Substitutions in a nanobody against a Methanomethylovorans MoaD/ThiS family protein

The starting design is a 118-residue nanobody that sits against the strands and adjoining loops of its target, a MoaD/ThiS family protein from Methanomethylovorans. Nothing here is measured in the laboratory: the structures and every outcome are computed predictions.

Target sequence: MKTSRSENISSTVSLSISMEPSKKQQKRMFFRYGTRYEDVLRELGINQETVILLKDGELVPLDEVASSGNLSIKKITSQG

Starting design: EVQLVESGGGLVQPGGSLRLSCAASGYTESIKVMGWYRQAPGKGREFVAAIDRGGNTDYADSVKGRFTISRDNSKNTVYLQMNSLRAEDTAVYYCAAPGPYIDDDDYWGQGTQVTVSS

Modelled complex:
């Protein structure tokens, strides 16, 4: 069965997103099921080559399908 | 340049109900998510609930089953229906709208007091 009706209710993920080193409140954002972390970064206006991602404290690859939880985005410094 | 105005706070007995409203005005096209946070005296702000334009919702565990967030897209207004209120729900409730990009500032209302007192 194609998933056009029931998936809208049960097929989104909720991410609480923060970017280090920022002290701003985490942004709560919603994405459709199947969204990859690289797509999340694109929607947030972040160049994926400049960051690494931690999902609930664990490093995740950019092409992994996102799941709900806390996403920390850490900048990669060229001096460090 | 978005303004958020909360209303509906007040004093209520435990077990009672209140409905908060948050009206957004200004350049609201930039708002993808609206939500509620709360701050009790001497504590930091904590997340309560959020809703996006499509009606997807998320809630803090402490309020699941008691609070319901909803929105009226025609009025750029979100609502927080608070049922089975407890003393622990006493706080200033803030409406917030995160900016769409990571570097954008978020928008905050001035807050509305909710007091649950037996």
């Amino acid at each position: 069965m194609k998933t056009s009706r029931s998936e809208n209710i049960s097929s989104t993920v909720s991410l609480s997103i923060s970017m280090e080193p920022s002290k701003k409140q985490q942004k709560r954002m919603f994405f459709r099921y199947g969204t990859r972390y690289e797509d999340v970064l694109r929607e947030l206006g972040i160049n994926q080559e400049t960051v690494i991602l931690l999902k609930d404290g664990e490093l995740v690859p950019l092409d992994e399908v996102a799941s709900s939880g806390n996403l920390s985005i850490k900048k990669i410094t060229s001096q460090g | 340049e978005v303004q958020l105005v909360e209303s509906g706070g007040g004093l209520v007995q435990p077990g009672g109900s209140l409905r908060l409203s948050c009206a957004a005005s200004g350049y609201t096209e930039s708002i993808k998510v609206m939500g509620w946070y709360r701050q009790a005296p001497g504590k930091g702000r904590e997340f309560v609930a959020a809703i996006d334009r499509g009606g997807n919702t998320d809630y803090a565990d402490s309020v699941k089953g008691r609070f319901t967030i909803s929105r009226d897209n025609s009025k750029n207004t979100v609502y927080l229906q608070m049922n089975s209120l407890r003393a622990e729900d006493t706080a200033v409730y803030y409406c917030a709208a995160p900016g769409p990009y990571i570097d954008d500032d978020d928008y905050w209302g001035q807050g509305t007091q909710v007091t649950v007192s037996s």

Numbering is sequential along each chain, and residues belong to the nanobody unless marked as the target's. Val33 of CDR1 and Ala50, Asp52, Asn56 and Asp58 of CDR2 surround target Phe30. Asp58 also hydrogen-bonds to target Ser14 and forms a salt bridge with target Arg28. In CDR3, Ile102 rests against target Met19, Lys27 and Ile46, while Asp105 and Asp106 pair with target Lys24 and Lys27, respectively. Each variant is built on the current lead, initially this design, and is carried forward only if it improves on it.

1. The G99H/P100G variant is predicted to bind the target worse. In CDR3, Gly99 only grazes target Lys27, and Pro100 target Met29, Glu43 and Leu44. The variant has no reliable placement; exchanging a glycine and a proline may disturb the loop's shape.

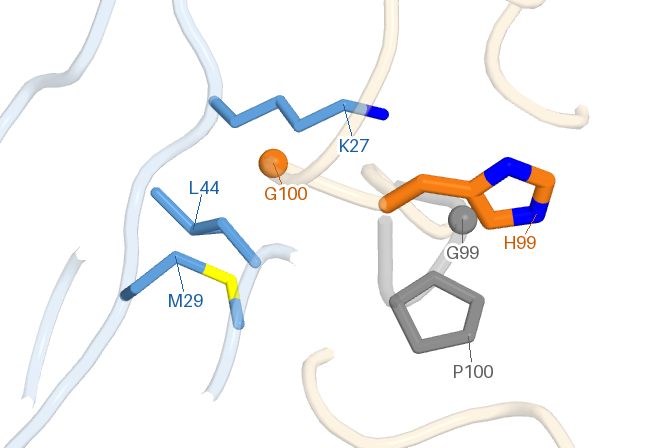
G99H and P100G overlaid on the earlier pose near target Lys27, Met29 and Leu44, with old side chains gray, new ones orange and target residues blue. These views use one predicted model apiece and draw its polar contacts as dashes; only those that persist from model to model count as bonds in the text.

2. As modelled, K32T with T57P is a loss for binding. Lys32 in CDR1 makes no lasting contact, and Thr57 in CDR2 only brushes target Phe30. The variant's pose is uncertain, and these contacts do not explain the loss.

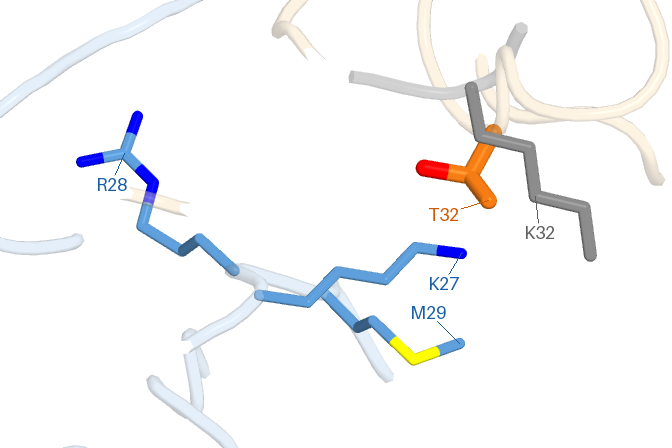
K32T with target Lys27, Arg28 and Met29.

3. Predicted binding deteriorates after A50V and D103Q. Ala50 lies against target Phe30, and Asp103 has a backbone hydrogen bond with target Lys24. No dependable pose emerges, perhaps because the branched valine crowds the aromatic ring.

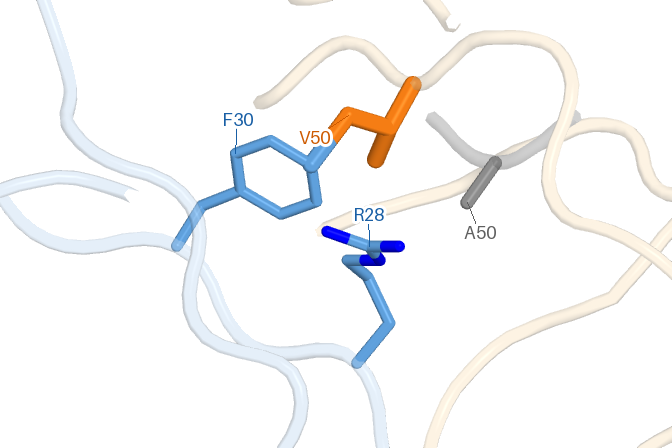
A50V with target Arg28 and Phe30.

4. Weaker binding is computed for D52N with D106A. Asp52 borders target Phe30, and alanine cannot reproduce the salt bridge from Asp106 to target Lys27. The complex is poorly defined, and the loss of either negative charge could be responsible.

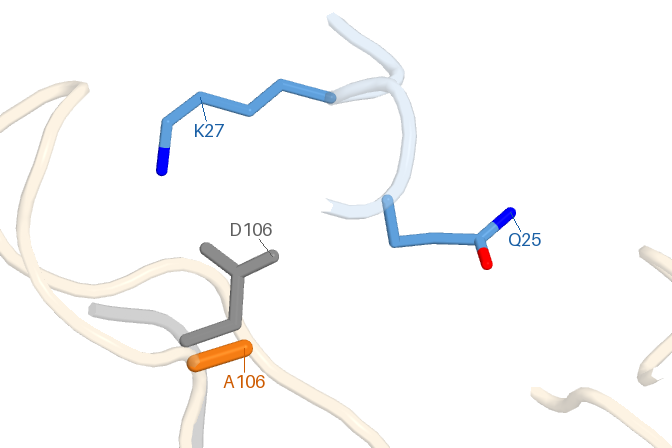
D106A overlaid on the earlier pose near target Gln25 and Lys27.

5. In the modelled complex, the T57S/I102W variant binds more favorably than the current lead. Ser57, like threonine, only skims target Phe30. Trp102 keeps the isoleucine's contacts, including a backbone-to-backbone hydrogen bond with target Leu44. It also reaches target Ile17, Ser18 and Lys24, making a backbone hydrogen bond to that lysine. The broad indole probably covers this largely nonpolar patch better, though its effect is not isolated. Both substitutions are carried forward.

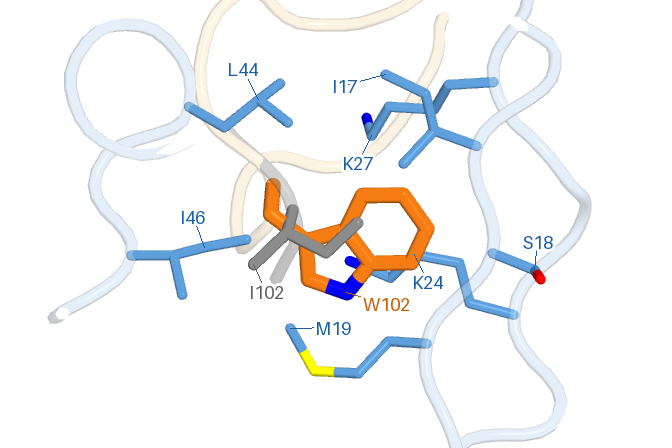
I102W among target Ile17, Ser18, Met19, Lys24, Lys27, Leu44 and Ile46.

6. The P100H/D106A variant is expected to bind worse than the new lead. Pro100 makes only glancing contacts, whereas Asp106 pairs with target Lys27. With no trustworthy pose to inspect, the missing salt bridge is a plausible but unproven cause.

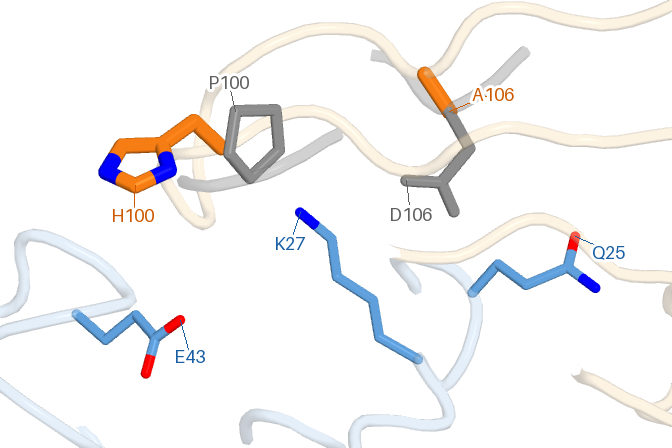
P100H and D106A with target Gln25, Lys27 and Glu43.

7. S57T with W102F amounts to a predicted loss for binding. Position 57 remains marginal to target Phe30. Phe102 keeps the backbone hydrogen bonds and leans on target Leu44, but gives up the tryptophan's packing against target Lys24 and Ile46. Although Tyr101 gains contact with target Gly45, the smaller ring at 102 seems to fill the site less well.

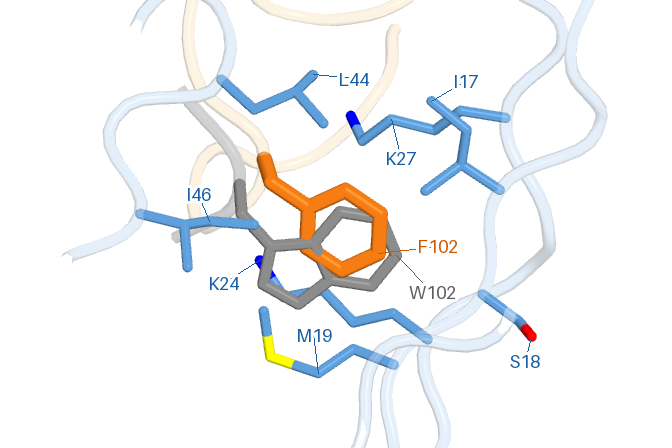
W102F among target Ile17, Ser18, Met19, Lys24, Lys27, Leu44 and Ile46.

8. Modelled binding deteriorates sharply after D58S and D103S. In the current lead, Asp103 hardly meets target Lys24, while Asp58 engages target Ser14, Arg28 and Phe30. The variant finds no settled position, plausibly because a short, neutral serine at 58 cannot form the salt bridge.

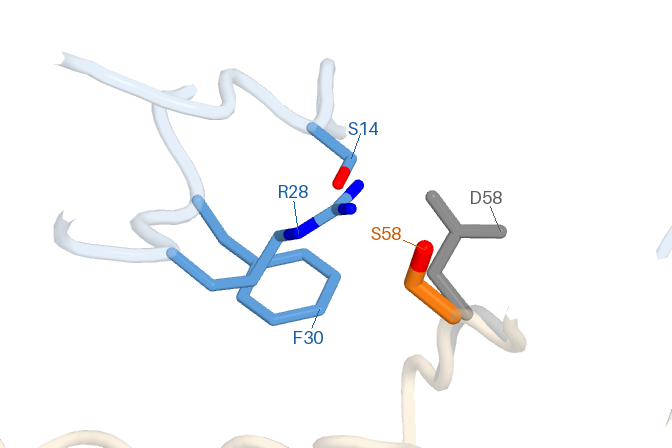
D58S overlaid on the earlier pose near target Ser14, Arg28 and Phe30.

9. Much weaker binding is computed for D52M with D106Q. Methionine puts a longer chain where Asp52 meets target Phe30, and glutamine removes the charge facing target Lys27. Either could account for the absence of a reliable pose.

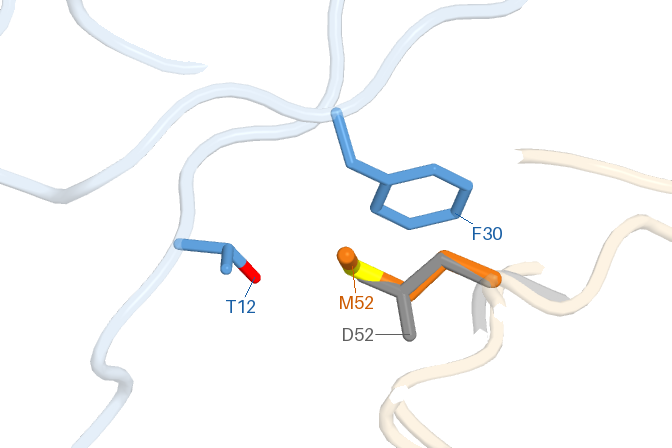
D52M overlaid on the earlier pose near target Thr12 and Phe30.

10. In the predicted complex, the D52S/W102F variant binds less favorably than the current lead. Both side chains shrink, which may loosen the fit at target Phe30 and around target Met19 and Ile46. The new contacts cannot be assigned with confidence.

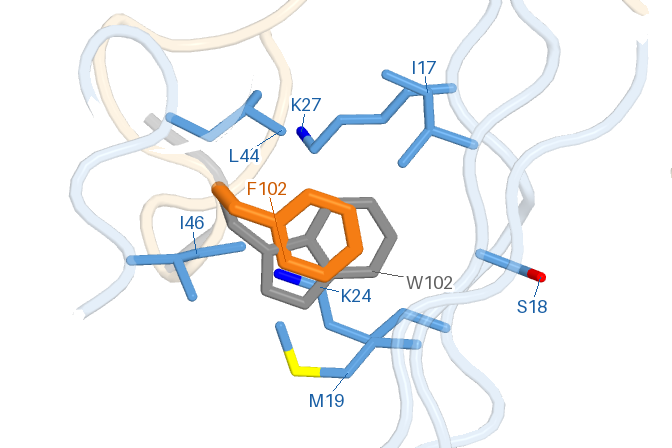
W102F with target Ile17, Ser18, Met19, Lys24, Lys27, Leu44 and Ile46.

11. The V33Y/N56Y variant is predicted to bind far worse. Val33 and Asn56 both flank target Phe30, and Asn56 also meets target Thr12. No clear arrangement results, which suggests too little room here for a pair of tyrosines.

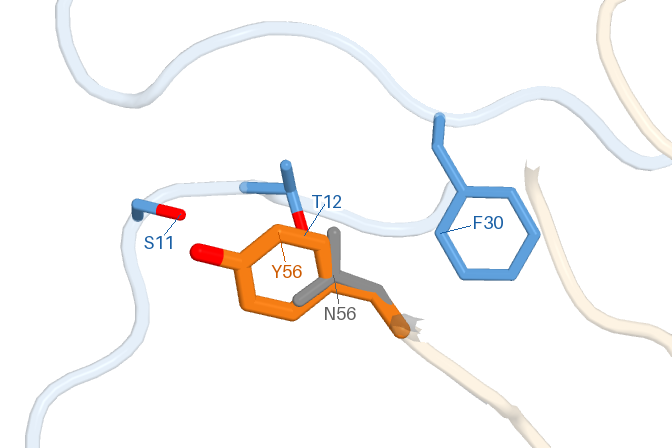
N56Y overlaid on the earlier pose near target Ser11, Thr12 and Phe30.

12. As computed, S57G with D106Y is a large loss for binding. Ser57 scarcely reaches target Phe30, but tyrosine at 106 replaces the charged partner of target Lys27 with a bulky neutral ring. That change, or added flexibility from glycine, may explain why the pose is uncertain.

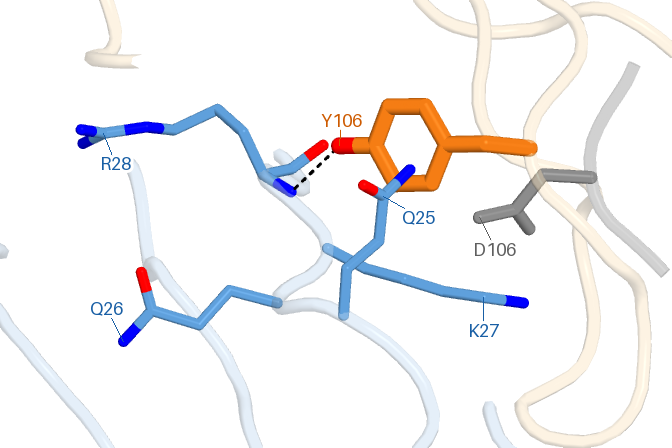
D106Y with target Gln25, Gln26, Lys27 and Arg28.

13. Expected binding falls steeply after I51L and D58S. Ile51 in CDR2 is peripheral to target Phe30, whereas Asp58 pairs with target Arg28. The variant cannot be placed reliably, and a second large loss involving D58S points toward the aspartate without isolating it.

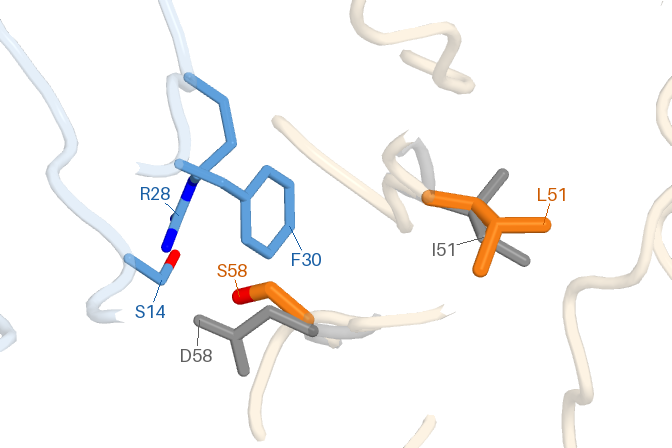
I51L and D58S overlaid on the earlier pose near target Ser14, Arg28 and Phe30.

14. Far weaker binding is computed for N56L with D58L. Both original residues touch target Phe30, but they also face the polar target residues Thr12, Ser14 and Arg28. Leucine side chains offer neither hydrogen bonds nor charge, a likely reason that no convincing pose forms.

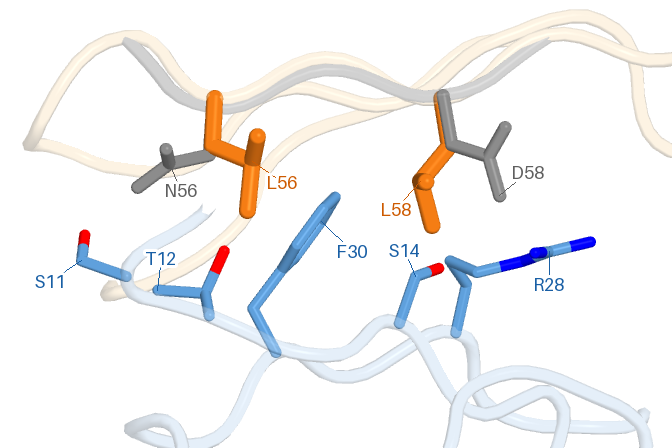
N56L and D58L overlaid on the earlier pose near target Ser11, Thr12, Ser14, Arg28 and Phe30.

15. In the modelled complex, the A50P/D106G variant binds far less favorably than the current lead. Ala50 sits against target Arg28 and Phe30, and proline may distort the backbone there. Glycine also forfeits the salt bridge to target Lys27. The variant's placement is unresolved.

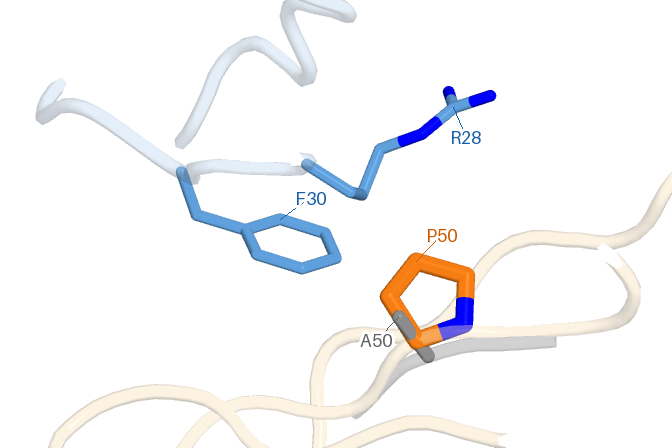
A50P overlaid on the earlier pose near target Arg28 and Phe30.

16. The I51W/Y101Q variant is expected to bind much worse. Ile51 has little contact with target Phe30, while Tyr101 in CDR3 rests on target Leu44. No firm pose is obtained; tryptophan may fit poorly within the nanobody, or glutamine may weaken the packing.

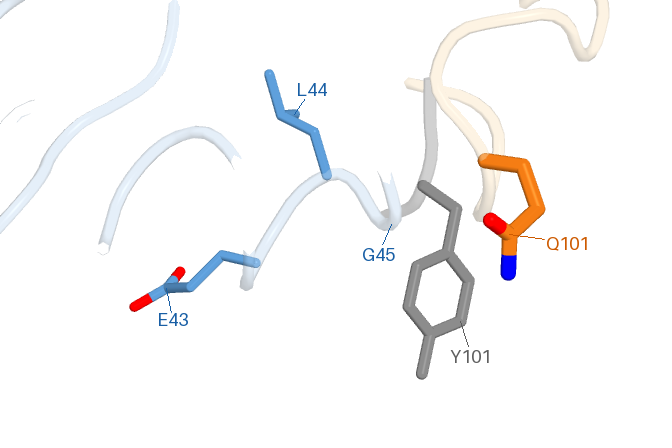
Y101Q with target Glu43, Leu44 and Gly45.

17. P98W with P100Y is a large predicted gain for binding. In CDR3, Pro98 lies against target Lys27 and Met29, and Pro100 only skirts the surface. Trp98 instead contacts target Lys27 and Arg28, and Tyr100 meets target Phe31 and Glu43. They hydrogen-bond to the backbone of target Arg28 and Phe30, respectively, suggesting that aromatic rings bearing a donor suit this strand. Elsewhere, framework Tyr37 gains a hydrogen bond to the backbone of target Gln26, Tyr101 meets target Gly45, and Trp102 settles against target Leu44. Val33 loses its packing with target Phe30, and Asp104 its backbone hydrogen bond to target Lys27. Both substitutions are kept, and their separate contributions are unknown.

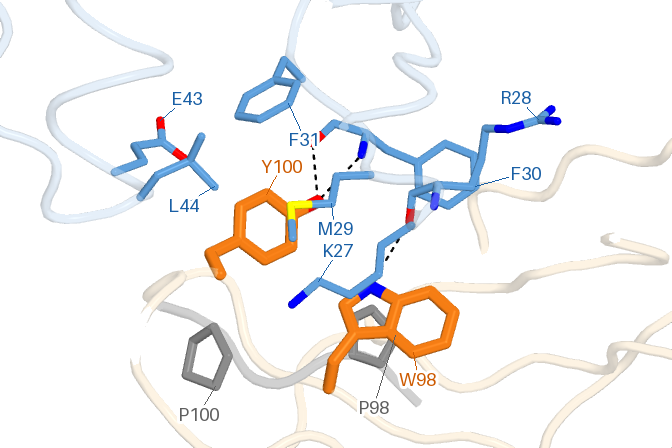
P98W and P100Y with target Lys27, Arg28, Met29, Phe30, Phe31, Glu43 and Leu44.

18. Predicted binding improves after Y101R and D103N. Arg101 trades the tyrosine's packing against target Gly45 for faint contact with target Glu43, Leu44 and Gly45. Asn103, like the aspartate, only grazes target Lys24, and Val33 returns to target Phe30. These contacts do not clearly explain the gain, although positive charge near target Glu43 may help. Both substitutions are kept.

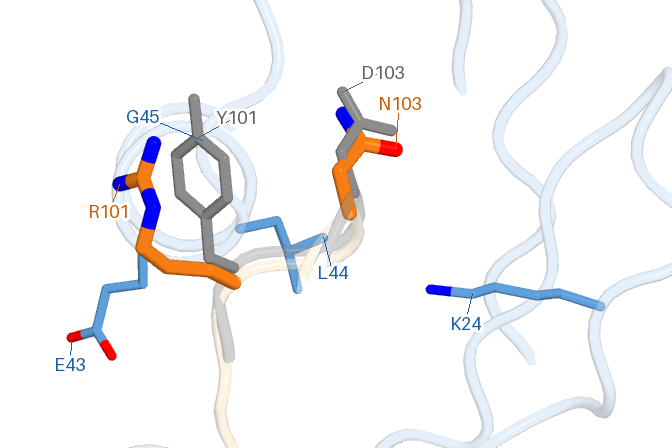
Y101R and D103N with target Lys24, Glu43, Leu44 and Gly45.

The best design overall carries T57S, P98W, P100Y, Y101R, I102W and D103N. It is predicted to bind far better than the starting design, with a confidently modelled interface.

Final design: EVQLVESGGGLVQPGGSLRLSCAASGYTESIKVMGWYRQAPGKGREFVAAIDRGGNSDYADSVKGRFTISRDNSKNTVYLQMNSLRAEDTAVYYCAAWGYRWNDDDYWGQGTQVTVSS

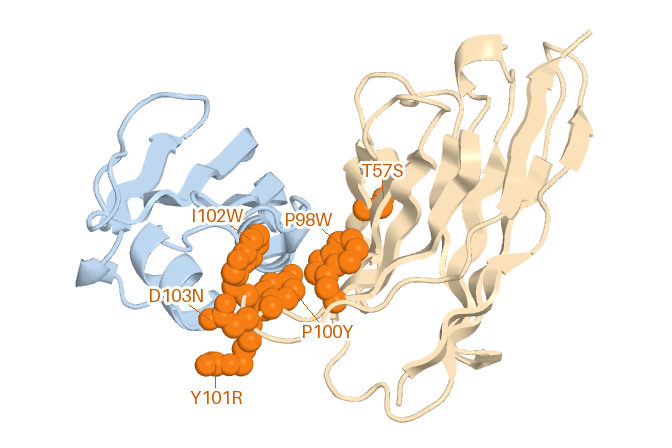
The whole final complex, with the target pale blue, the nanobody pale orange and side chains that differ from the start as orange spheres.

Against this target, the predictions favor large aromatic side chains at three CDR3 positions. Trp98 and Tyr100 cover the target stretch from Lys27 to Phe31 and hydrogen-bond to its backbone, while Trp102 spans the patch formed by target Ile17, Met19, Leu44 and Ile46. Position 101 need not be aromatic, nor 103 acidic. Because substitutions come in pairs throughout, each single-position preference is an inference.

The predictions also favor keeping Asp58 opposite target Arg28, Asp106 opposite target Lys27, and the compact Val33, Ala50, Asp52 and Asn56 around target Phe30. Framework Tyr37, Arg45, Phe47 and Trp108 add contacts along target Gln25, Gln26 and Arg28. The changes to avoid, on this computed evidence, are neutralizing Asp58 or Asp106, adding bulk around target Phe30, introducing proline into CDR2 and shrinking the ring at position 102.